The starting design was an antibody Fv that sat against a largely helical patch of a BolA-like protein.

Target sequence: MSTDASAPEEDTVMSTIEKKITSELKPVKLEVIPAYGDPNGSHVTINVVSQAFEGKRAVQRQQMVYKVIWEEMQGAIHAVDQMKCQTPAEAGM

Starting design: VH: EVQLVESGGGLVQPGGSLRLSCAASGYTFSFHVLHWVRQAPGKGLEWIGGIFPLIDKTIFSPKFKGRFTISADTSKNTAYLQMNSLRAEDTAVYYCARAEHYGALAYWGQGTLVTVSS VL: DIQMTQSPSSLSASVGDRVTITCRASSSVSSYAIHWYQQKPGKAPKLLIYSANTLYSGVPSRFSGSRSGTDFTLTISSLQPEDFATYYCQQTNLKSHLYTFGQGTKVEIK

Structure prediction before any mutation:
């Protein structure tokens, strides 16, 4: 899922990683929050609630998310400030 | 405090191989992309590639892909640069550096010198 | 690939002078992905400015960065004796994932 030829900080960076996480992890809740002063998402917080995390330890869950967005981590996203990965049960859902 | 220490440099003949190490401390090694950058004598900086140890994924400058490989051992907090088929133009100081915001290289090791000469 | 063409390749200036160094990107790049480094002989580079205009921790305020189109500029408002160094720009291309450095600008004091 590539963005257009304009600067990577375009609004499509955020929608691209949201679409990829949604397709691969089928979350019941997903938040991708750009850092203050970085609305294009090169520096983000990610909160994911997905049944796909069932039976996975915290590091494994993080690995699952990073593998989905690895392409963007090589360019458009260089830092994830915080990542919270929960099952629906853990999130009270 | 974050520290990066390169080692394994030295004199090697053309066509030879050498493995460099970057020992990291003072941070959680797996969660940060670590890069290799080199500098030939009297020349500028040249990016080689990087590794994200958490997921064992690498990126490479196309110039070095195939001859150089990057790996990491998370149990030792160490990244490696394997260099094969070395040439005279590979003579350089080799640095490892840790990426921060947007790929900015905030932490650097002291460098290790590789000399490729017969 | 995005190339960063840095100018001038060298300059001489006096203590107290305003110094301007420019990097031109060969195509459009994000300001977030443009970084500046200082390197003194025999030492590793040090990060000065990241994301075009953000000073890294501990960097004196006489250093600043700016952008106009595909031109990115490092400015030293009042050159000090410790500012003798070579300066590099870098882009961390958020699209192609190729990281490239400018060729460097050597700053010498008259």
């Amino acid at each position: 899922m590539s963005t257009d030829a304009s600067a990577p900080e375009e609004d499509t960076v955020m929608s691209t990683i949201e679409k990829k996480i949604t397709s691969e992890l089928k979350p019941v809740k997903l938040e991708v929050i750009p850092a203050y002063g970085d609305p294009n998402g090169s520096h983000v917080t990610i909160n994911v609630v997905s049944q796909a995390f069932e039976g996975k330890r915290a590091v494994q869950r993080q690995q699952m998310v990073y593998k989905v967005i690895w392409e963007e981590m090589q360019g458009a996203i260089h830092a994830v400030d915080q990542m919270k990965c929960q099952t629906p049960a853990e999130a009270g859902m | 405090e974050v520290q990066l220490v390169e080692s394994g440099g030295g004199l090697v003949q053309p066509g030879g191989s050498l493995r460099l190490s970057c020992a990291a401390s003072g941070y959680t090694f797996s969660f940060h992309v670590l890069h290799w950058v080199r500098q030939a004598p009297g020349k500028g900086l040249e990016w080689i590639g990087g590794i994200f140890p958490l997921i064992d994924k690498t990126i490479f400058s196309p110039k070095f892909k195939g001859r150089f490989t990057i790996s990491a051992d998370t149990s030792k907090n160490t990244a490696y640069l394997q260099m094969n088929s070395l040439r005279a133009e590979d003579t350089a100081v080799y640095y490892c550096a840790r990426a921060e915001h947007y790929g900015a290289l905030a932490y650097w090791g002291q460098g290790t010198l590789v000399t490729v000469s017969s | 690939d995005i190339q960063m063409t840095q100018s001038p390749s060298s300059l001489s200036a006096s203590v107290g002078d305003r110094v301007t160094i420019t990097c031109r990107a060969s195509s459009s790049v994000s300001s977030y992905a443009i970084h500046w480094y200082q390197q003194k002989p025999g030492k590793a580079p040090k990060l000065l400015i990241y994301s075009a205009n953000t000073l890294y921790s501990g960097v004196p305020s006489r250093f600043s960065g700016s952008r106009s189109g595909t031109d990115f500029t490092l400015t030293i408002s009042s050159l000090q004796p410790e500012d003798f160094a070579t300066y590099y720009c870098q882009q961390t291309n958020l699209k192609s994932h190729l990281y490239t450095f400018g060729q460097g600008t050597k700053v010498e004091i008259k």

Residues are numbered sequentially along each chain, not by an antibody scheme. All structures were predicted, and the effect of each substitution was inferred from computation rather than measured.

CDR-H2 supplied most of the interface. Heavy-chain Phe52, Leu54, Ile55 and Lys57 covered the target's Gln63, Tyr66, Lys67 and Trp70, while heavy-chain Phe31 and Ile59 met its Gln62 and Gln74, respectively. Light-chain Leu94 touched target Pro8 and Gly75, and light-chain His97 touched target Glu71 and Gln74.

## Round 1: heavy-chain position 55

Glutamate went in place of heavy-chain Ile55, which had nestled among target Gln63, Tyr66, Lys67 and Trp70. The short version: likely worse binding than the parent. No reliable pose emerged, but a carboxylate probably suited these aromatic surroundings poorly, despite the nearby lysine.

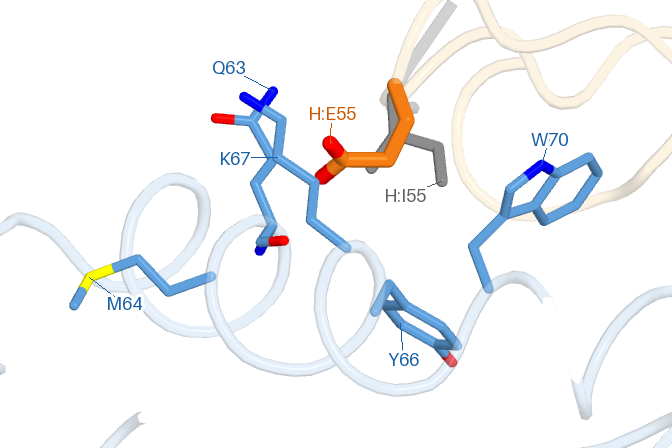
Glutamate (orange) in place of heavy-chain Ile55 (gray), overlaid on the parent's pose, with target Gln63, Met64, Tyr66, Lys67 and Trp70 in blue. These views use one predicted model apiece and draw its polar contacts as dashes; some don't hold up in repeat predictions, and the text doesn't count them.

## Round 2: heavy-chain position 55

Asparagine was tried in place of heavy-chain Ile55, against the same target helix. The variant was predicted to hold the target more weakly than the parent did. Its placement was uncertain. Since asparagine is neutral, the result suggested that lost hydrophobic surface mattered even without added charge.

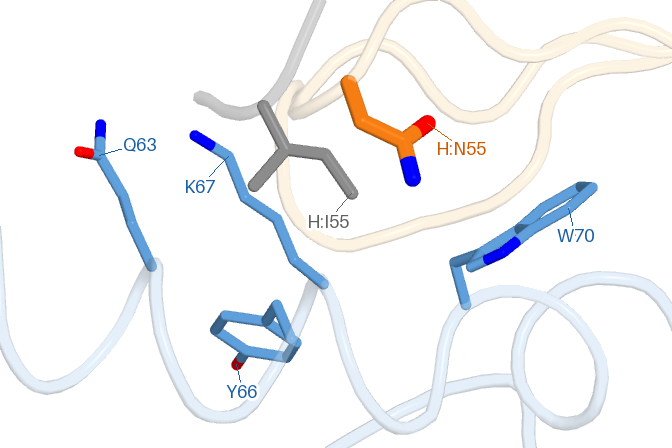
Asparagine in place of heavy-chain Ile55, with target Gln63, Tyr66, Lys67 and Trp70.

## Round 3: heavy-chain position 101

Glycine went in place of heavy-chain His101, a CDR-H3 residue that grazed target His43 and His78. This left the predicted association essentially unaltered, and the parent was kept. Glycine only brushed the target's loops. Heavy-chain Tyr102 gained a hydrogen bond to the backbone of target Asn40, while heavy-chain Phe31 left target Gln62, perhaps an even trade.

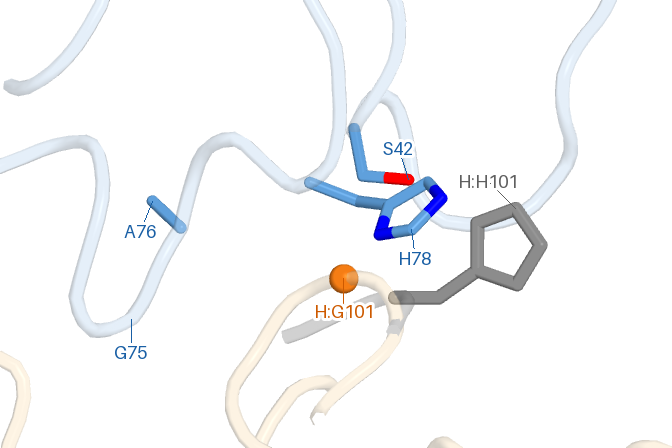
Glycine in place of heavy-chain His101, with the parent overlaid on the new pose beside target Ser42, Gly75, Ala76 and His78.

## Round 4: heavy-chain position 57

This round put phenylalanine in place of heavy-chain Lys57, which lay against target Trp70. The substitution was computed to reduce affinity, and the complex could not be modelled with confidence. Lysine can offer an indole ring both a flexible carbon chain and a positive charge, a pairing that phenylalanine may not have replaced.

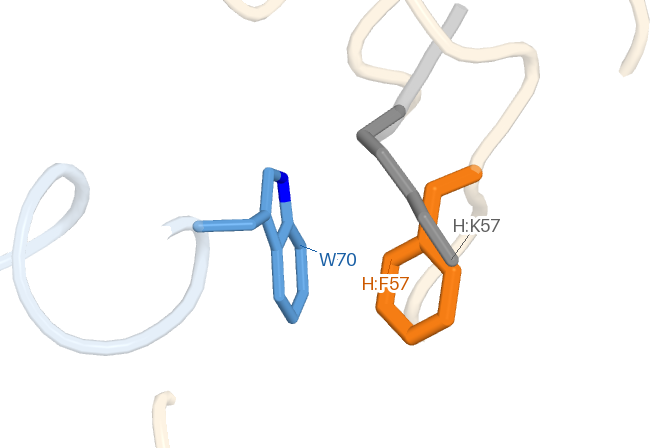
Phenylalanine in place of heavy-chain Lys57, with target Trp70.

## Round 5: heavy-chain position 58

Asparagine went in place of heavy-chain Thr58, which had only glancing contact with target Trp70. In short, binding was predicted not to change, and the parent stayed. Asparagine made the same marginal contact, suggesting that neither side chain contributed much.

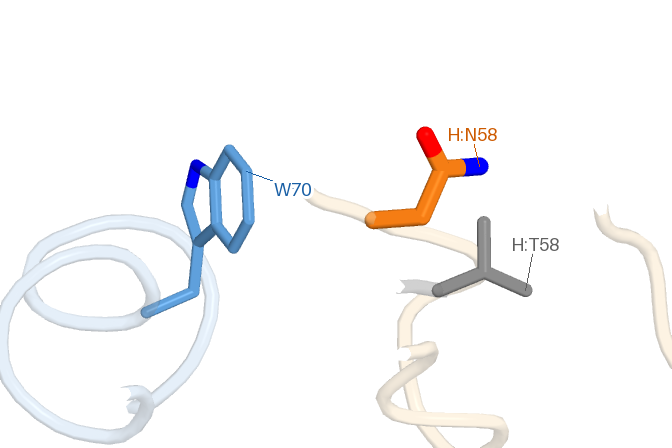
Asparagine in place of heavy-chain Thr58, with target Trp70.

## Round 6: heavy-chain position 55

Threonine was tried in place of heavy-chain Ile55, amid target Gln63, Tyr66, Lys67 and Trp70. The modelled bond with the target was weaker than the parent's, and no dependable pose was found. Threonine keeps isoleucine's branching but is shorter and polar, so branching alone appeared insufficient.

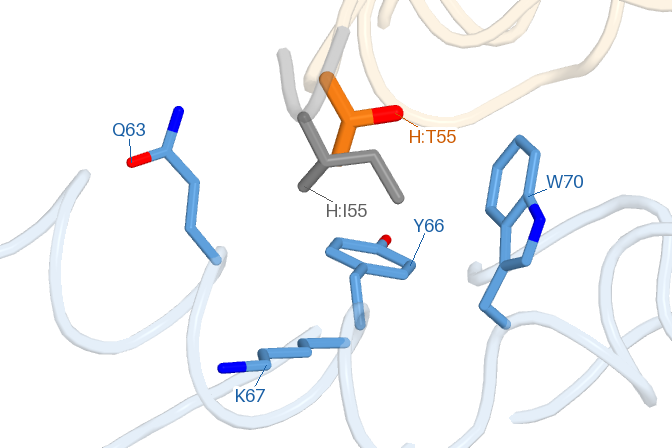
Threonine in place of heavy-chain Ile55, with target Gln63, Tyr66, Lys67 and Trp70.

## Round 7: heavy-chain position 55

Next came tryptophan in place of heavy-chain Ile55, in the same niche beside target Tyr66 and Trp70. Relative to the parent, it weakened the predicted association. The geometry remained unresolved, but the indole may have been too bulky, implying that this site selected for size as well as hydrophobicity.

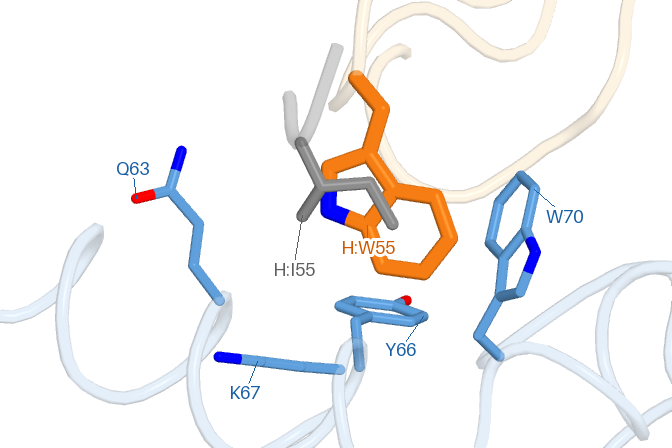
Tryptophan in place of heavy-chain Ile55, with target Gln63, Tyr66, Lys67 and Trp70.

## Round 8: heavy-chain position 33

Phenylalanine went in place of heavy-chain Val33, a CDR-H1 residue without consistent target contact. The substitution greatly enhanced predicted affinity, and the variant became the parent.

The ring rested against target Trp70 and Gln74, probably filling space that valine could not reach. The binder shifted: light-chain Tyr99 gained a hydrogen bond to target Gln74, and light-chain His97 met target Trp70 as heavy-chain Phe52 left it. That histidine gave up its packing against target Gln74 and its hydrogen bond to the backbone of target Glu71.

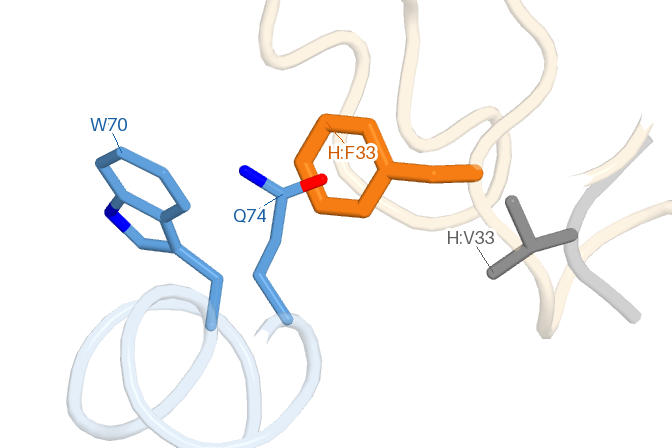
Phenylalanine in place of heavy-chain Val33, with target Trp70 and Gln74.

## Round 9: heavy-chain position 33

Glycine was tried in place of heavy-chain Phe33, the new partner of target Trp70 and Gln74. The short version: binding was expected to be worse, so phenylalanine stayed. Glycine made no lasting contact and the binder moved. Heavy-chain Phe31 and His32 found new contacts, but these apparently did not offset losing the ring and light-chain Tyr99's hydrogen bond to target Gln74.

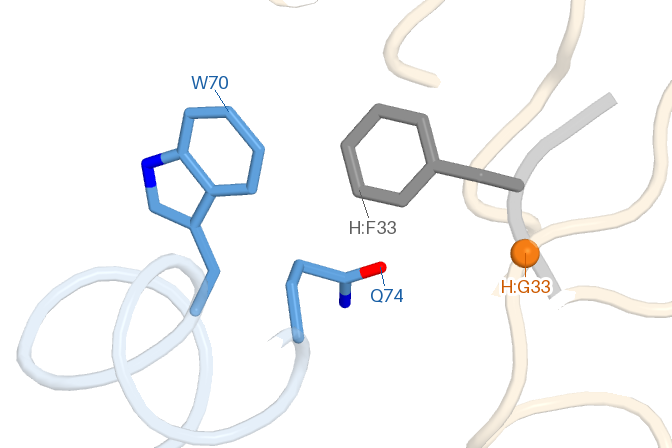
Glycine in place of heavy-chain Phe33, with target Trp70 and Gln74.

## Round 10: heavy-chain position 57

Phenylalanine in place of heavy-chain Lys57 was repeated on the current parent, where lysine still leaned on target Trp70. The variant's predicted hold was far weaker than the parent's. Again there was no trustworthy pose, but losses in both backgrounds suggested that lysine's charge or flexibility mattered.

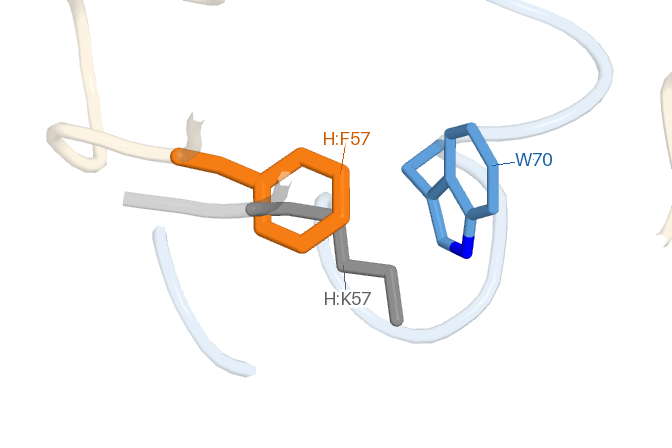
Phenylalanine in place of heavy-chain Lys57, with target Trp70.

## Round 11: heavy-chain position 54

Phenylalanine went in place of heavy-chain Leu54, which touched target Gln63 and Tyr66 and hydrogen-bonded to that glutamine through its own backbone. This greatly strengthened the computed association and was carried forward as the new parent.

The ring kept those contacts and extended to target Val59 and Gln62, while light-chain His97 gained a hydrogen bond to target Glu71. The larger, flat side chain probably helped by covering another turn of the helix without disturbing the backbone hydrogen bond.

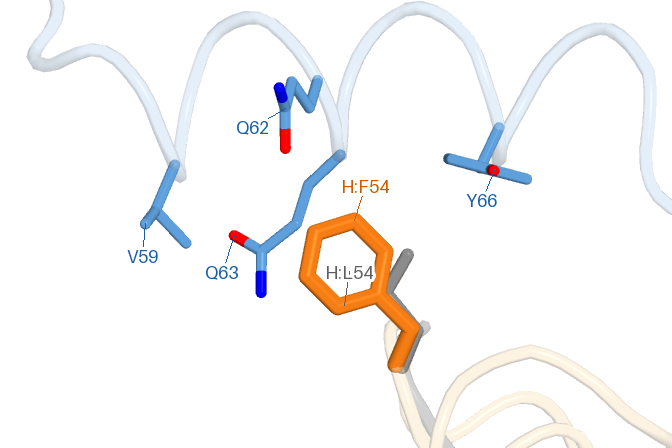
Phenylalanine in place of heavy-chain Leu54, with target Val59, Gln62, Gln63 and Tyr66.

## Round 12: heavy-chain position 103

Lysine went in place of heavy-chain Gly103, which scarcely reached target Gln74. The substitution was predicted to reduce affinity sharply and was dropped.

Lysine hydrogen-bonded to the backbone of target Met73 and lay along target Gln74 and Gly75, but the pose changed. Heavy-chain Tyr102 lost its backbone-to-backbone hydrogen bond with target Gln74 and its contact with target Gly75, and heavy-chain His101 left target Asn40. Glycine's smallness had probably allowed the loop to sit close.

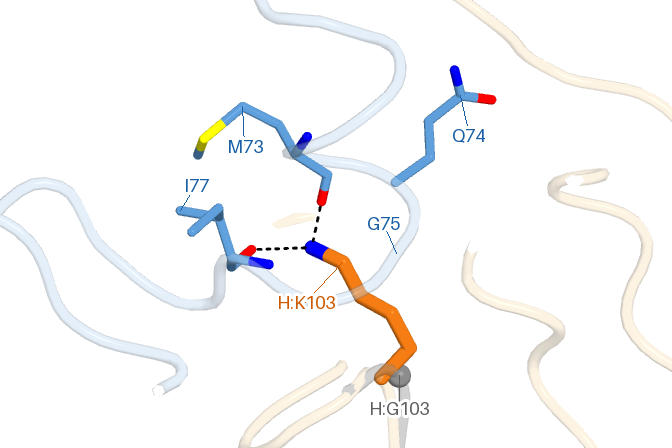
Lysine in place of heavy-chain Gly103, with the parent overlaid on the new pose beside target Met73, Gln74, Gly75 and Ile77.

## Round 13: heavy-chain position 31

Leucine was tried in place of heavy-chain Phe31, which by now rested on target Tyr66. In brief, no real change in binding was predicted, and the parent stood. Leucine kept that contact, so aromaticity seemed unnecessary here. Light-chain Tyr32 lost touch with target Pro8 at no evident cost.

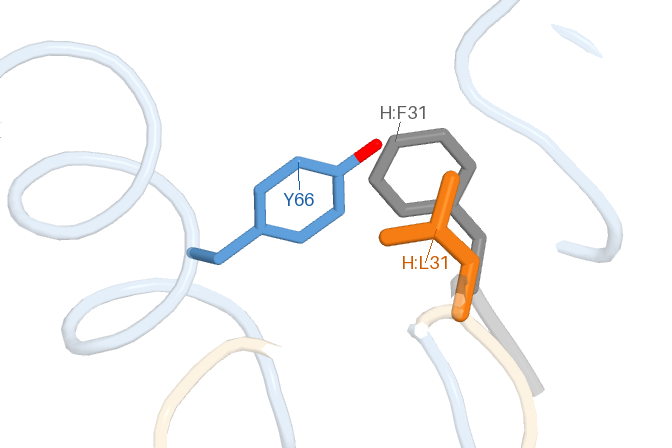
Leucine in place of heavy-chain Phe31, with target Tyr66.

## Round 14: heavy-chain position 33

This round put threonine in place of heavy-chain Phe33, which spanned target Trp70 and Gln74. The modelled bond was much weaker than the parent's.

Threonine touched target Met73 and Gln74 but missed Trp70. As the binder shifted, light-chain His97 lost its hydrogen bonds to target Glu71 and Gln74, and light-chain Tyr99 lost its own to that glutamine. Like valine and glycine, threonine seemed too small to support the arrangement seen with phenylalanine.

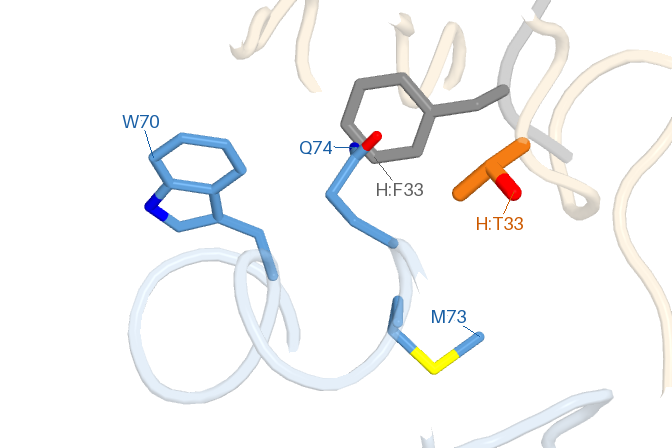
Threonine in place of heavy-chain Phe33, with target Trp70, Met73 and Gln74.

## Round 15: heavy-chain position 101

Leucine went in place of heavy-chain His101, which now contacted target Asn40. It did not appreciably alter the predicted association and was not retained. Leucine settled against target Ser42, Ala76 and His78, and heavy-chain Glu100 hydrogen-bonded to that histidine. As with glycine earlier, contacts changed without benefit, suggesting a tolerant position.

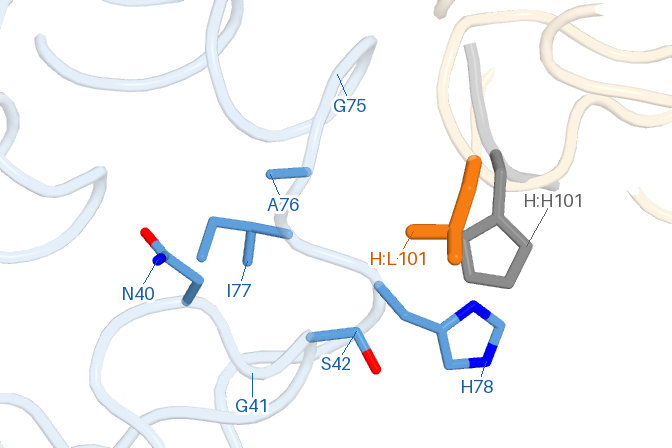
Leucine in place of heavy-chain His101, with target residues including Asn40, Ser42, Ala76 and His78.

## Round 16: heavy-chain position 59

Leucine was tried in place of heavy-chain Ile59, which bordered target Trp70. The substitution was computed to be roughly affinity-neutral, so isoleucine stayed. Leucine met the same tryptophan, and either isomer apparently supplied adequate nonpolar surface.

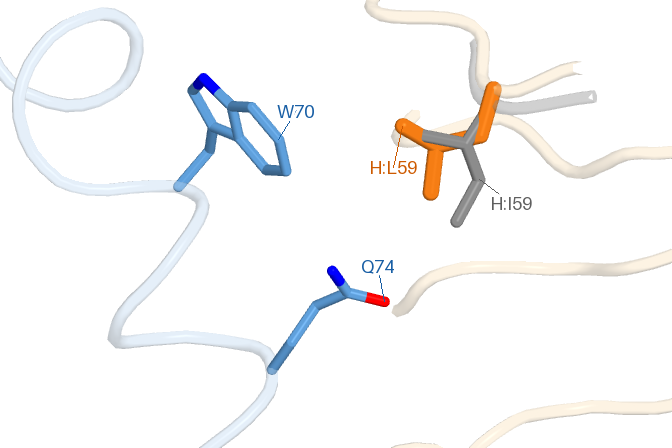
Leucine in place of heavy-chain Ile59, with target Trp70 and Gln74.

## Round 17: heavy-chain position 31

Glycine went in place of heavy-chain Phe31, the neighbor of target Tyr66. The short version: worse predicted binding than the parent. Glycine lost the tyrosine and merely skimmed target Met73. Light-chain Tyr32 also left target Pro8, but that had been tolerated with leucine, making the missing side chain the likelier cause.

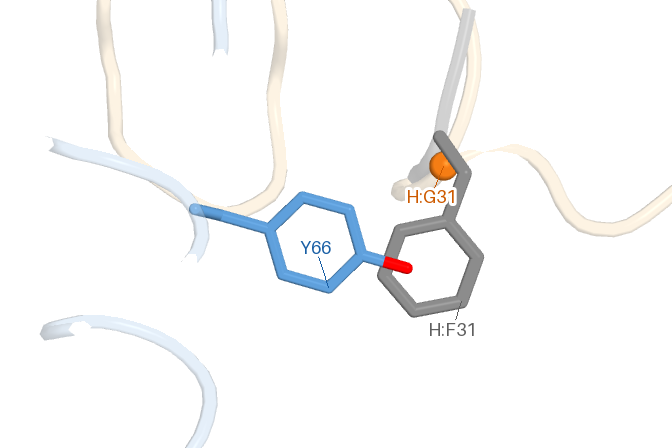
Glycine in place of heavy-chain Phe31, with target Tyr66.

## Round 18: light-chain position 97

Isoleucine went in place of light-chain His97, which lay against target Trp70 and Glu71 and hydrogen-bonded to target Glu71 and Gln74. The variant was predicted to bind more weakly than the parent.

Isoleucine touched all of those residues, but its side chain could not form hydrogen bonds. The binder moved, and despite new contacts elsewhere, heavy-chain Tyr102 lost its backbone bond with target Gln74. Nonpolar packing apparently could not replace histidine's polar interactions.

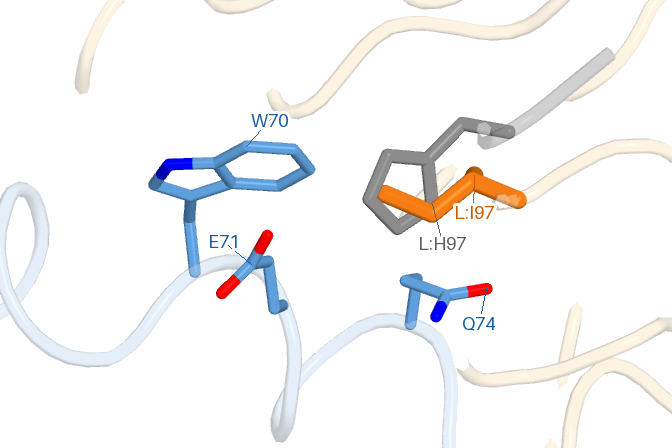
Isoleucine in place of light-chain His97, with target Trp70, Glu71 and Gln74.

## The resulting design

The best design carried phenylalanine in place of both heavy-chain Val33 and heavy-chain Leu54. Its interface was confidently modelled, and its predicted binding was far better than the starting design's.

Final sequence: VH: EVQLVESGGGLVQPGGSLRLSCAASGYTFSFHFLHWVRQAPGKGLEWIGGIFPFIDKTIFSPKFKGRFTISADTSKNTAYLQMNSLRAEDTAVYYCARAEHYGALAYWGQGTLVTVSS VL: DIQMTQSPSSLSASVGDRVTITCRASSSVSSYAIHWYQQKPGKAPKLLIYSANTLYSGVPSRFSGSRSGTDFTLTISSLQPEDFATYYCQQTNLKSHLYTFGQGTKVEIK

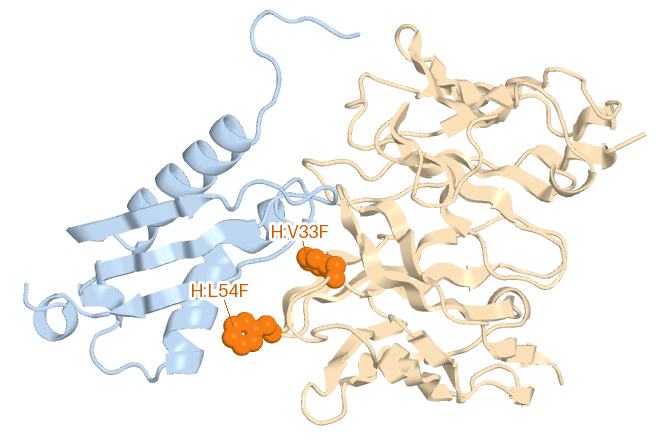
The whole final complex, with the target pale blue, the binder pale orange and the side chains that differ from the start as orange spheres.

The predictions favored a binder that covered the target's helical face from Val59 to Gln74, centered on Tyr66 and Trp70. Phenylalanine was the best residue tried at heavy-chain positions 33 and 54, where it reached additional surface. Heavy-chain position 55 preferred isoleucine to polar or bulkier residues, and heavy-chain position 57 preferred lysine to phenylalanine. Leucine served about equally well at heavy-chain positions 31 and 59, while heavy-chain positions 58 and 101 tolerated the substitutions tried.

Around target Glu71 and Gln74, the models favored preserving the hydrogen bonds from light-chain His97, light-chain Tyr99 and the backbone of heavy-chain Tyr102. They argued against small residues at heavy-chain position 33, glycine at heavy-chain position 31, lysine in place of heavy-chain Gly103, and trading polar interactions for packing at light-chain position 97.